# Side-chain recognition between an antibody Fv and HPr

The target is the phosphocarrier protein HPr from Burkholderiaceae.

Target sequence: MATVVYFEVGAVWSQSGAYAARDALVETARRFDSDILLIANGRRGNAKDGMAISSLQVRRGTSAQVLASGPDEEAALRALLPLLQEG

Starting Fv, numbered sequentially along each chain: VH: QVQLQESGPGLVKPSQTLSLTCSFSGFSLSTSDYEVGWIRQPSGKGLEWLAHILWVDYKNYNPSLKSRLTISKDTSKNQVSLKITSVTAADTAVYFCARALENSAAFASWGQGTLVTVSS VL: DIQMTQSTSSLSASVGDRVTITCRASQSINDFLNWYQQKPGKAVKLLIYWSSNLQSGVPSRFSGSGSGTDYTLTISSLQQEDFATYFCQQDYNMLSTFGQGTKLEIK

Modelled complex:
């Protein structure tokens, strides 16, 4: 069973820094063994895949979910949520 | 080249549990980002979405049937299964499994369906 | 639940006609609307995803449009092989639902 967290996307994701934020998210996600899924705007994307994250088209204030399933799922979510909410 | 095949009992008696299995070729549950759904169709009627499961073991069920449904995966067998408890004649239908497009919720690959009849 | 309504259950048309099939959602679904074709004895076929994107291998005479709650599938010049039942499907909120279907009969 995956651990699910609901959140709102931070301001950096609507700014010129969004590519750097995406890259930092993906790099961080790849450090964990868990499978990690981001859900937003009716779309779903593997958090370890930068193109999949870009395809979600998230902006500041987008209601989203992040899901992690695996041996380090809680640690993964603790690391990823600040990056998703930045700004 | 993605192929899905449903397997089921054909005939089930009322009040019993219906078990269905979807087997895959052309992709792997252990190495791909997948979304697999179960859809059914009573004779002469429309399509009814039942449940789906994603590669992160995230599951959702049709709210009207949720208490009776269980979806699961077995990545080592490359299979997804659905169980429906306490069946009645209303559960008689052709049952399909289907796989969604990558990064989309659209079901691009469907099995041919398996008929399940609930009858005494 | 997001309910999907296809108000026309059956539609007759001739080869060469322009045909439209409509689908209405009970709330806005932000273009997360897909169209499927079902023929007897054949696997269900995805035609259109995300309101207007043509799936690979689908003839260009099929197109989709709409926004918000109202969506349409158009066949610009009906062919004999287009005799089938057509379903819309939303997947906006992770709890997918299908319309009832529209059976297209060729005169």
């Amino acid at each position: 069973m995956a651990t699910v967290v609901y959140f709102e996307v931070g301001a950096v994701w609507s700014q010129s820094g969004a590519y750097a934020a995406r890259d930092a998210l993906v790099e961080t996600a790849r450090r964990f063994d868990s499978d990690i899924l981001l859900i937003a705007n009716g779309r779903r994307g593997n958090a370890k895949d930068g193109m999949a994250i870009s395809s979600l088209q998230v902006r500041r204030g987008t209601s989203a979910q992040v899901l992690a399933s695996g041996p380090d799922e809680e640690a993964a979510l603790r690391a990823l949520l600040p990056l998703l909410q930045e700004g | 080249q993605v192929q899905l095949q449903e397997s089921g009992p054909g005939l089930v008696k009322p009040s019993q549990t219906l078990s269905l299995t979807c087997s895959f070729s052309g992709f792997s549950l252990s190495t791909s980002d997948y979304e697999v759904g179960w859809i059914r169709q009573p004779s002469g009627k429309g399509l009814e979405w039942l449940a789906h499961i994603l590669w992160v073991d995230y599951k959702n069920y049709n709210p009207s049937l949720k208490s009776r449904l269980t979806i699961s995966k077995d990545t080592s067998k490359n299979q997804v299964s659905l169980k429906i408890t306490s069946v009645t004649a209303a559960d008689t239908a052709v049952y399909f499994c289907a796989r969604a497009l990558e990064n989309s919720a659209a079901f691009a690959s469907w099995g041919q369906g398996t008929l399940v009849t609930v009858s005494s | 639940d997001i309910q999907m309504t296809q108000s026309t259950s059956s539609l007759s048309a001739s080869v060469g006609d322009r045909v439209t099939i409509t689908c209405r959602a009970s709330q806005s679904i932000n273009d997360f609307l897909n169209w499927y074709q079902q023929k007897p004895g054949k696997a269900v076929k995805l035609l259109i995803y995300w309101s207007s994107n043509l799936q690979s291998g689908v003839p260009s005479r099929f197109s989709g449009s709409g926004s918000g709650t109202d969506y349409t599938l158009t066949i610009s010049s009906l062919q004999q092989e287009d005799f089938a039942t057509y379903f819309c499907q939303q997947d906006y909120n992770m709890l997918s639902t299908f319309g009832q279907g529209t059976k297209l009969e060729i005169k």

All structures and effects described here come from computation, and none from experiment.

## 1. Heavy-chain E35I and N103Y

In the starting design, the first reference, heavy-chain E35 forms a salt bridge with target R44, while heavy-chain N103 grazes target R44, G45 and A52. In silico, E35I with N103Y should lower affinity sharply. The variant cannot be placed reliably on the target. Isoleucine cannot balance the arginine's charge, a likely cost, though the bulky tyrosine may also contribute.

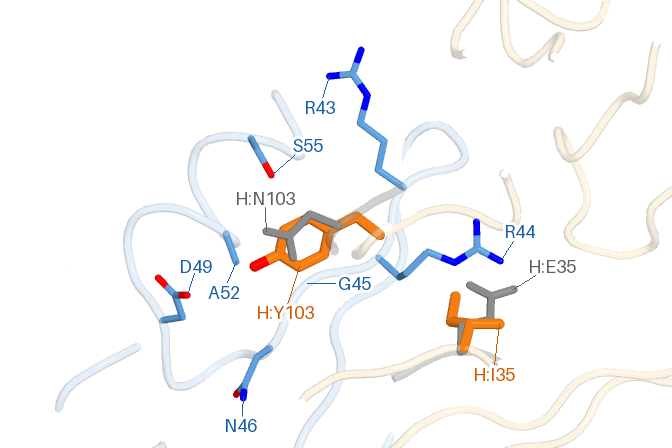
Heavy-chain N103Y and E35I are laid onto the reference pose, with old side chains gray, new ones orange, and target residues, including R44, G45 and A52, blue. Each close-up shows one of several predicted models, with close polar atoms joined by dashes; some don't hold up in repeat predictions, and the text doesn't count them.

## 2. Heavy-chain Y58M and light-chain W50D

Heavy-chain Y58 rests against target I39 and L67, and light-chain W50 brushes target R43. The variant with Y58M and W50D is predicted to bind worse. Its binding geometry is uncertain, so no contact explains the result. Removing two aromatic rings may sacrifice useful surface.

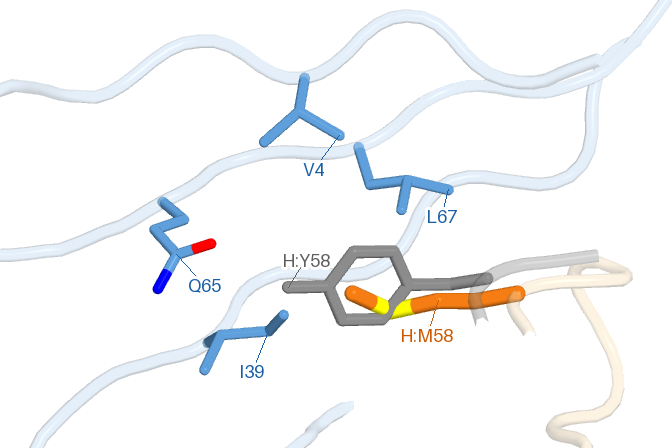
Heavy-chain Y58M is shown beside target V4, I39, Q65 and L67.

## 3. Heavy-chain L54I and N103D

Heavy-chain L54 lies against target L37 and R44, and heavy-chain N103 only skims the target. With L54I and N103D, predicted binding suffers. No dependable arrangement of the complex emerges. Isoleucine branches closer to the backbone and aspartate adds a charge, and either could unsettle the region around target R44.

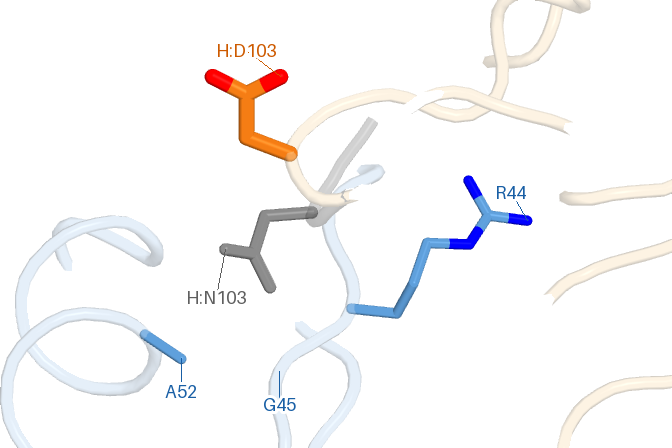
Heavy-chain N103D is laid onto the reference pose near target R44, G45 and A52.

## 4. Heavy-chain V56A and light-chain Y92F

Heavy-chain V56 covers the target strand residues D35, I36 and L37, while light-chain Y92 just reaches target G42. When V56A and Y92F are introduced into the reference, modelled binding is essentially unchanged, and neither is kept.

Alanine retains target D35 and L37, and phenylalanine still grazes G42. Heavy-chain W55 and Y58 pick up target I36 and L37, respectively, which may compensate for the smaller side chain.

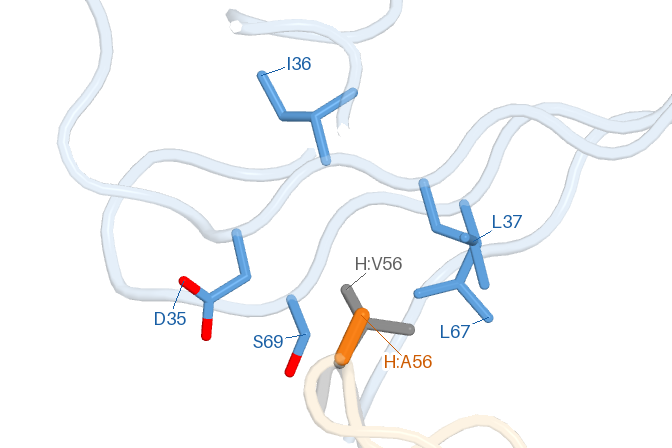
Heavy-chain V56A is shown with target D35, I36, L37, L67 and S69.

## 5. Heavy-chain V56E and Y58K

Together, heavy-chain V56 and Y58 meet target D35 and a nonpolar patch that includes L37, I39 and L67. In silico, V56E with Y58K should greatly lower affinity. The new contacts cannot be assigned with confidence. Two charges probably suit this patch poorly, and the glutamate may also be repelled by target D35.

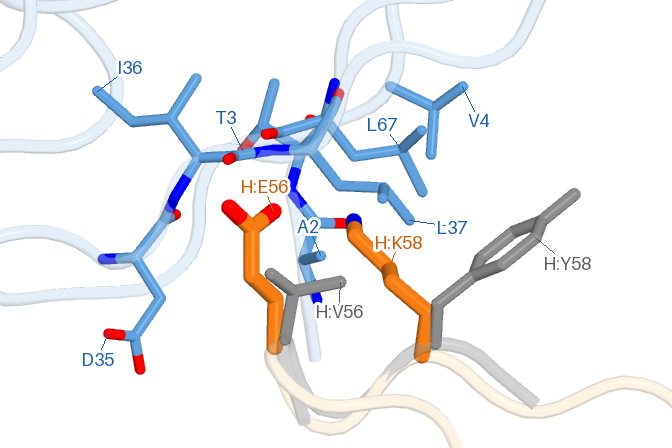
Heavy-chain V56E and Y58K are laid onto the reference pose near target D35, I36, L37 and L67.

## 6. Heavy-chain A105G and light-chain F32N

Heavy-chain A105 lightly touches target R44, and light-chain F32 lies across target N41, G42 and R43. For the variant with A105G and F32N, the interface is predicted to bind far better, and this becomes the reference.

The asparagine keeps contact with target G42 and hydrogen-bonds to the N41 backbone. The glycine still grazes target R44, which gains a hydrogen bond to the backbone of light-chain D91. Contact with target I36 passes from heavy-chain V56 to W55. An amide plausibly suits the exposed backbone of the target loop better than a phenyl ring, and glycine may give R44 room to settle, but the two effects cannot be separated.

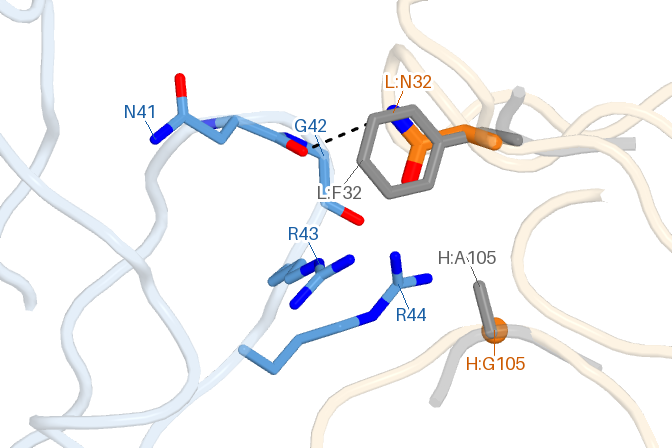
Light-chain F32N and heavy-chain A105G are shown with target N41, G42, R43 and R44.

## 7. Heavy-chain D57G and light-chain M94F

Heavy-chain D57 hydrogen-bonds to the backbone of target M1, and light-chain M94 sits against target I39 and R44. With D57G and M94F, predicted binding is about the same, and the reference stands.

Phenylalanine keeps the methionine's partners, while glycine makes no lasting contact. Elsewhere, light-chain N32 loses its bond to target N41, and heavy-chain N103 gains one to the target N46 backbone. Gains and losses appear to cancel.

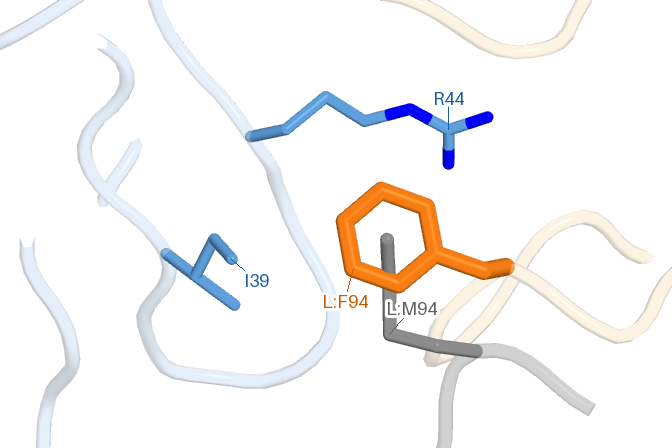
Light-chain M94F is shown against target I39 and R44.

## 8. Heavy-chain D33S and Y58V

Heavy-chain D33 touches and hydrogen-bonds to target N46, while heavy-chain Y58 covers target I39 and L67. When D33S and Y58V enter the reference, computed binding improves, and both are carried forward.

The smaller residues make only faint contact, serine with target N46 and valine with target A2 and L67. Heavy-chain W55 leaves target I36, and light-chain N32 eases off target G42. However, heavy-chain N103 now lies against target G45 and hydrogen-bonds to D49 and the N46 backbone. The benefit may therefore be indirect, arising from a better-seated CDR-H3 loop, and cannot be assigned to either substitution alone.

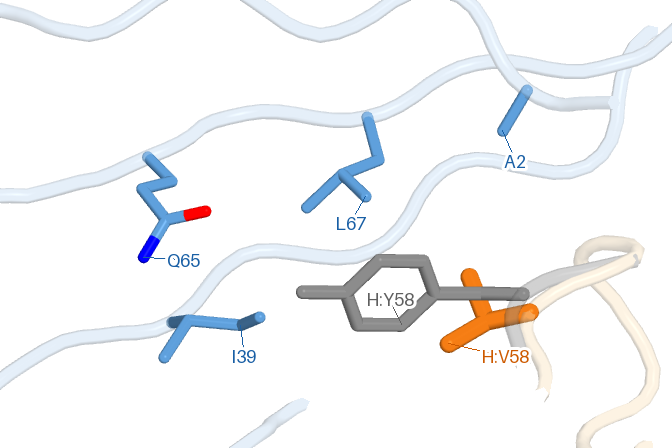
Heavy-chain Y58V is shown with target A2, I39, Q65 and L67.

## 9. Heavy-chain E35D and V56Q

Heavy-chain E35 still pairs with target R44, and heavy-chain V56 now contacts target D35, L37, L67 and A68. In silico, E35D with V56Q should lower affinity severely. The model yields no trustworthy placement. Aspartate keeps the charge but may be too short for the salt bridge, while glutamine brings a longer, polar side chain to a largely nonpolar site.

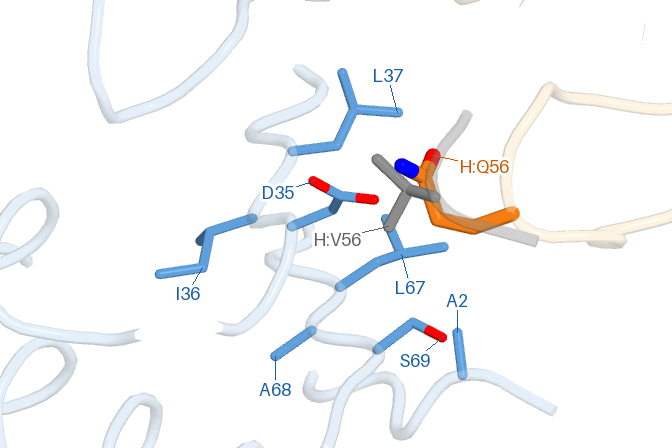
Heavy-chain V56Q is shown among target residues including D35, L37, L67 and A68.

## 10. Heavy-chain D57G and light-chain S96A

Heavy-chain D57 bonds to the target M1 backbone, whereas light-chain S96 has no persistent partner on the target. The variant with D57G and S96A is expected to bind much as the reference does, and is not kept.

Neither new residue engages the target, and heavy-chain V56 regains target I36. As in variant 7, the bond to M1 seems dispensable, perhaps because a chain terminus is a poor anchor.

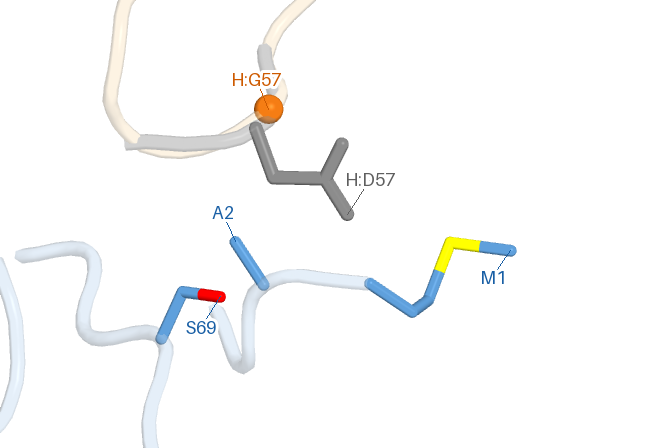
Heavy-chain D57G is shown near target M1, A2 and S69.

## 11. Heavy-chain V58I and N103S

Heavy-chain V58 skims target A2 and L67. Heavy-chain N103 contacts target G45 and A52 and bonds to N46 and D49. With V58I and N103S, modelled binding suffers.

Isoleucine sits more firmly on target L67, but serine only brushes target R43, R44, A52 and S55. It is probably too short to reproduce the asparagine's hydrogen bonds, a loss that the added packing seems unable to repay.

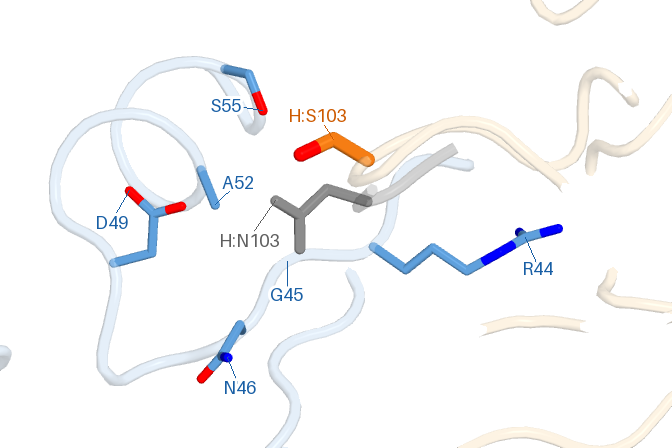
Heavy-chain N103S is shown with target residues including G45, N46, D49 and A52.

## 12. Heavy-chain V56Y and light-chain D31E

Heavy-chain V56 nestles among target D35, L37, L67 and A68, and light-chain D31 grazes target R43. When V56Y and D31E are introduced, predicted binding is greatly weakened.

Tyrosine retains only target D35 and L37, and the glutamate finds no stable partner. Light-chain Y92 gains contact with target N41, but heavy-chain D57 and N103 lose their bonds to target M1 and D49, respectively. The ring may be too large for the valine's site, displacing neighbouring loops.

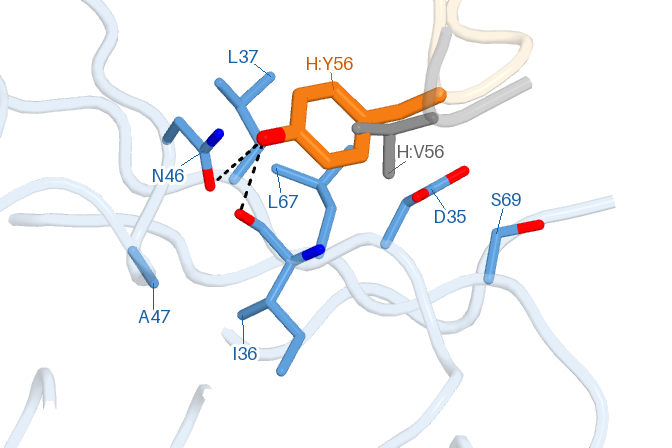
Heavy-chain V56Y is shown with target residues including D35, I36, L37 and L67.

## 13. Heavy-chain W55R and light-chain N30W

Heavy-chain W55 spans target D35, L37 and N46, while light-chain N30 hydrogen-bonds to the target N41 backbone. In silico, W55R with N30W should lower affinity.

Arginine forms a salt bridge with target D35 but gives up L37 and N46. The new tryptophan loses the backbone bond and merely skirts target R43, which gains a hydrogen bond to light-chain N32. The new polar pairings apparently do not replace what is lost.

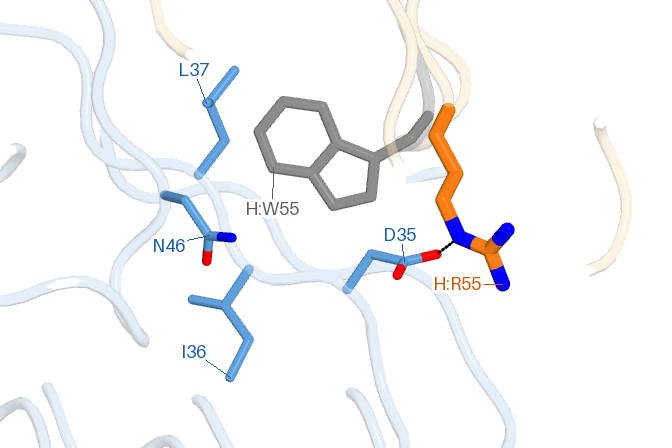
Heavy-chain W55R is shown with target D35, I36, L37 and N46.

## 14. Heavy-chain W55K and N103M

Heavy-chain W55 lays its ring over target D35, L37 and N46, and heavy-chain N103 bonds to target N46 and D49. The variant with W55K and N103M is computed to bind worse.

Lysine, like arginine, pairs with target D35 and abandons the other contacts. Methionine meets target M51 and A52 without the amide's hydrogen bonds. Both changes plausibly cost something, and again an added salt bridge brings no predicted net gain.

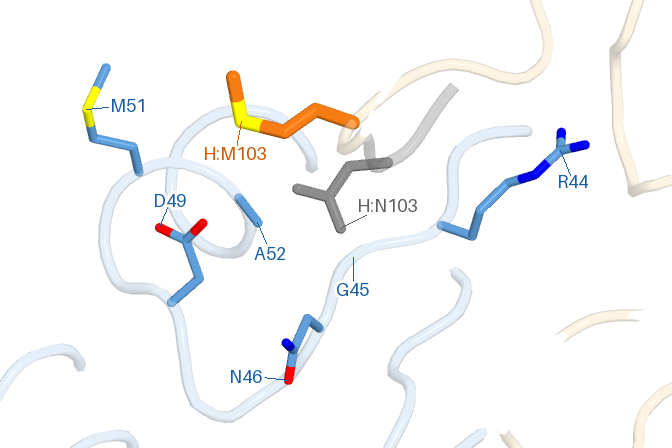
Heavy-chain N103M is shown with target residues including N46, D49, M51 and A52.

## 15. Heavy-chain N103M and S104Q

Heavy-chain N103 ties CDR-H3 to target N46 and D49, while its neighbour S104 lightly touches target R44. With N103M and S104Q, predicted binding suffers badly.

Methionine rests on target R44 and A52, and glutamine makes no sustained contact. Light-chain D91 trades its backbone bond to target R44 for a salt bridge, and light-chain W50 loses target S55. Loss of the asparagine's bonds is a likely cause, perhaps compounded by rearrangement around R44.

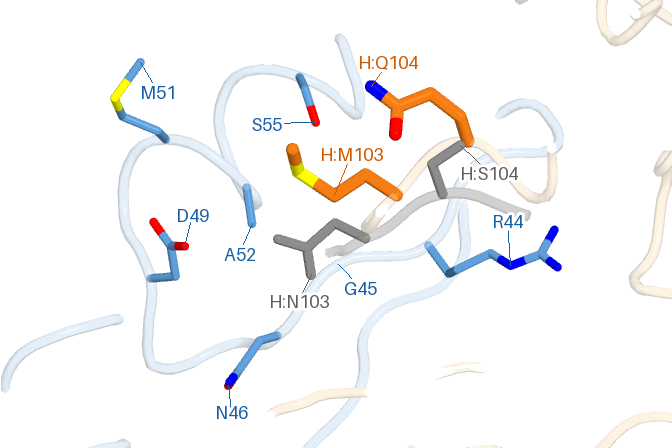
Heavy-chain N103M and S104Q are shown with target residues including R44, N46, D49, A52 and S55.

## 16. Heavy-chain D57E and G105Q

Heavy-chain D57 bonds to the target M1 backbone, and heavy-chain G105 just reaches target R44. When D57E and G105Q are introduced into the reference, modelled binding is weakened.

The glutamate loses hold of the target. Glutamine contacts target R43 and R44 and bonds to the R44 backbone, but heavy-chain N103 loses target G45 and N46, and light-chain D91 again swaps its backbone bond for a salt bridge. Since the M1 bond seems dispensable, crowding by glutamine is the likelier explanation, though no variant isolates it.

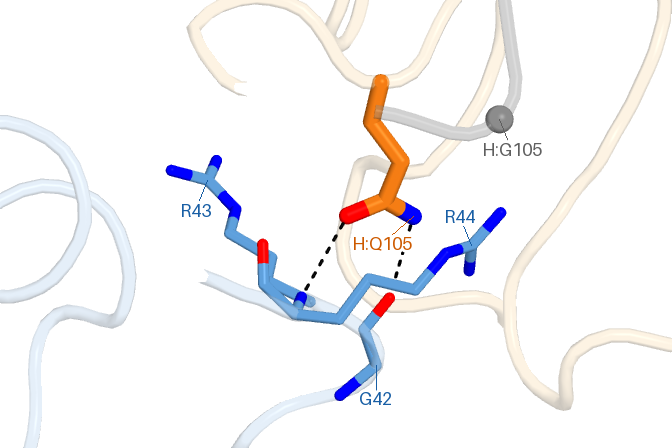
Heavy-chain G105Q is shown beside target G42, R43 and R44.

## What the target asks of a binder

The best design is variant 8, which carries heavy-chain D33S, Y58V and A105G with light-chain F32N. Its interface is confidently modelled, and it is predicted to bind far better than the start.

Final sequence: VH: QVQLQESGPGLVKPSQTLSLTCSFSGFSLSTSSYEVGWIRQPSGKGLEWLAHILWVDVKNYNPSLKSRLTISKDTSKNQVSLKITSVTAADTAVYFCARALENSGAFASWGQGTLVTVSS VL: DIQMTQSTSSLSASVGDRVTITCRASQSINDNLNWYQQKPGKAVKLLIYWSSNLQSGVPSRFSGSGSGTDYTLTISSLQQEDFATYFCQQDYNMLSTFGQGTKLEIK

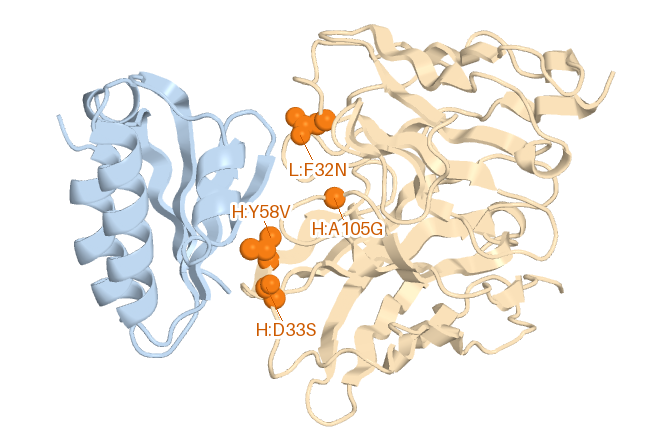
The final complex shows the target in pale blue and the binder in pale orange, with side chains that differ from the start as orange spheres.

The predictions favor an interface organized around target R44, with a salt bridge from heavy-chain E35, a backbone hydrogen bond from light-chain D91, and nonpolar cover from light-chain M94, where phenylalanine also seems acceptable. Beside it, they favor asparagines that bond to target loops: heavy-chain N103 at target N46 and D49, and light-chain N30 at target N41. Over the strands bearing target L37 and L67, they favor the broad ring of heavy-chain W55 and a compact nonpolar residue at heavy-chain 56.

The preferred design also has small residues at heavy-chain 33, 58 and 105 and an amide at light-chain 32, while heavy-chain D57 appears to matter little. Because the substitutions come in pairs, these preferences remain inferences. On that basis, the predictions argue against shortening or neutralizing heavy-chain E35, replacing heavy-chain N103, placing large or charged groups at heavy-chain 56, and trading the ring of heavy-chain W55 for a salt bridge.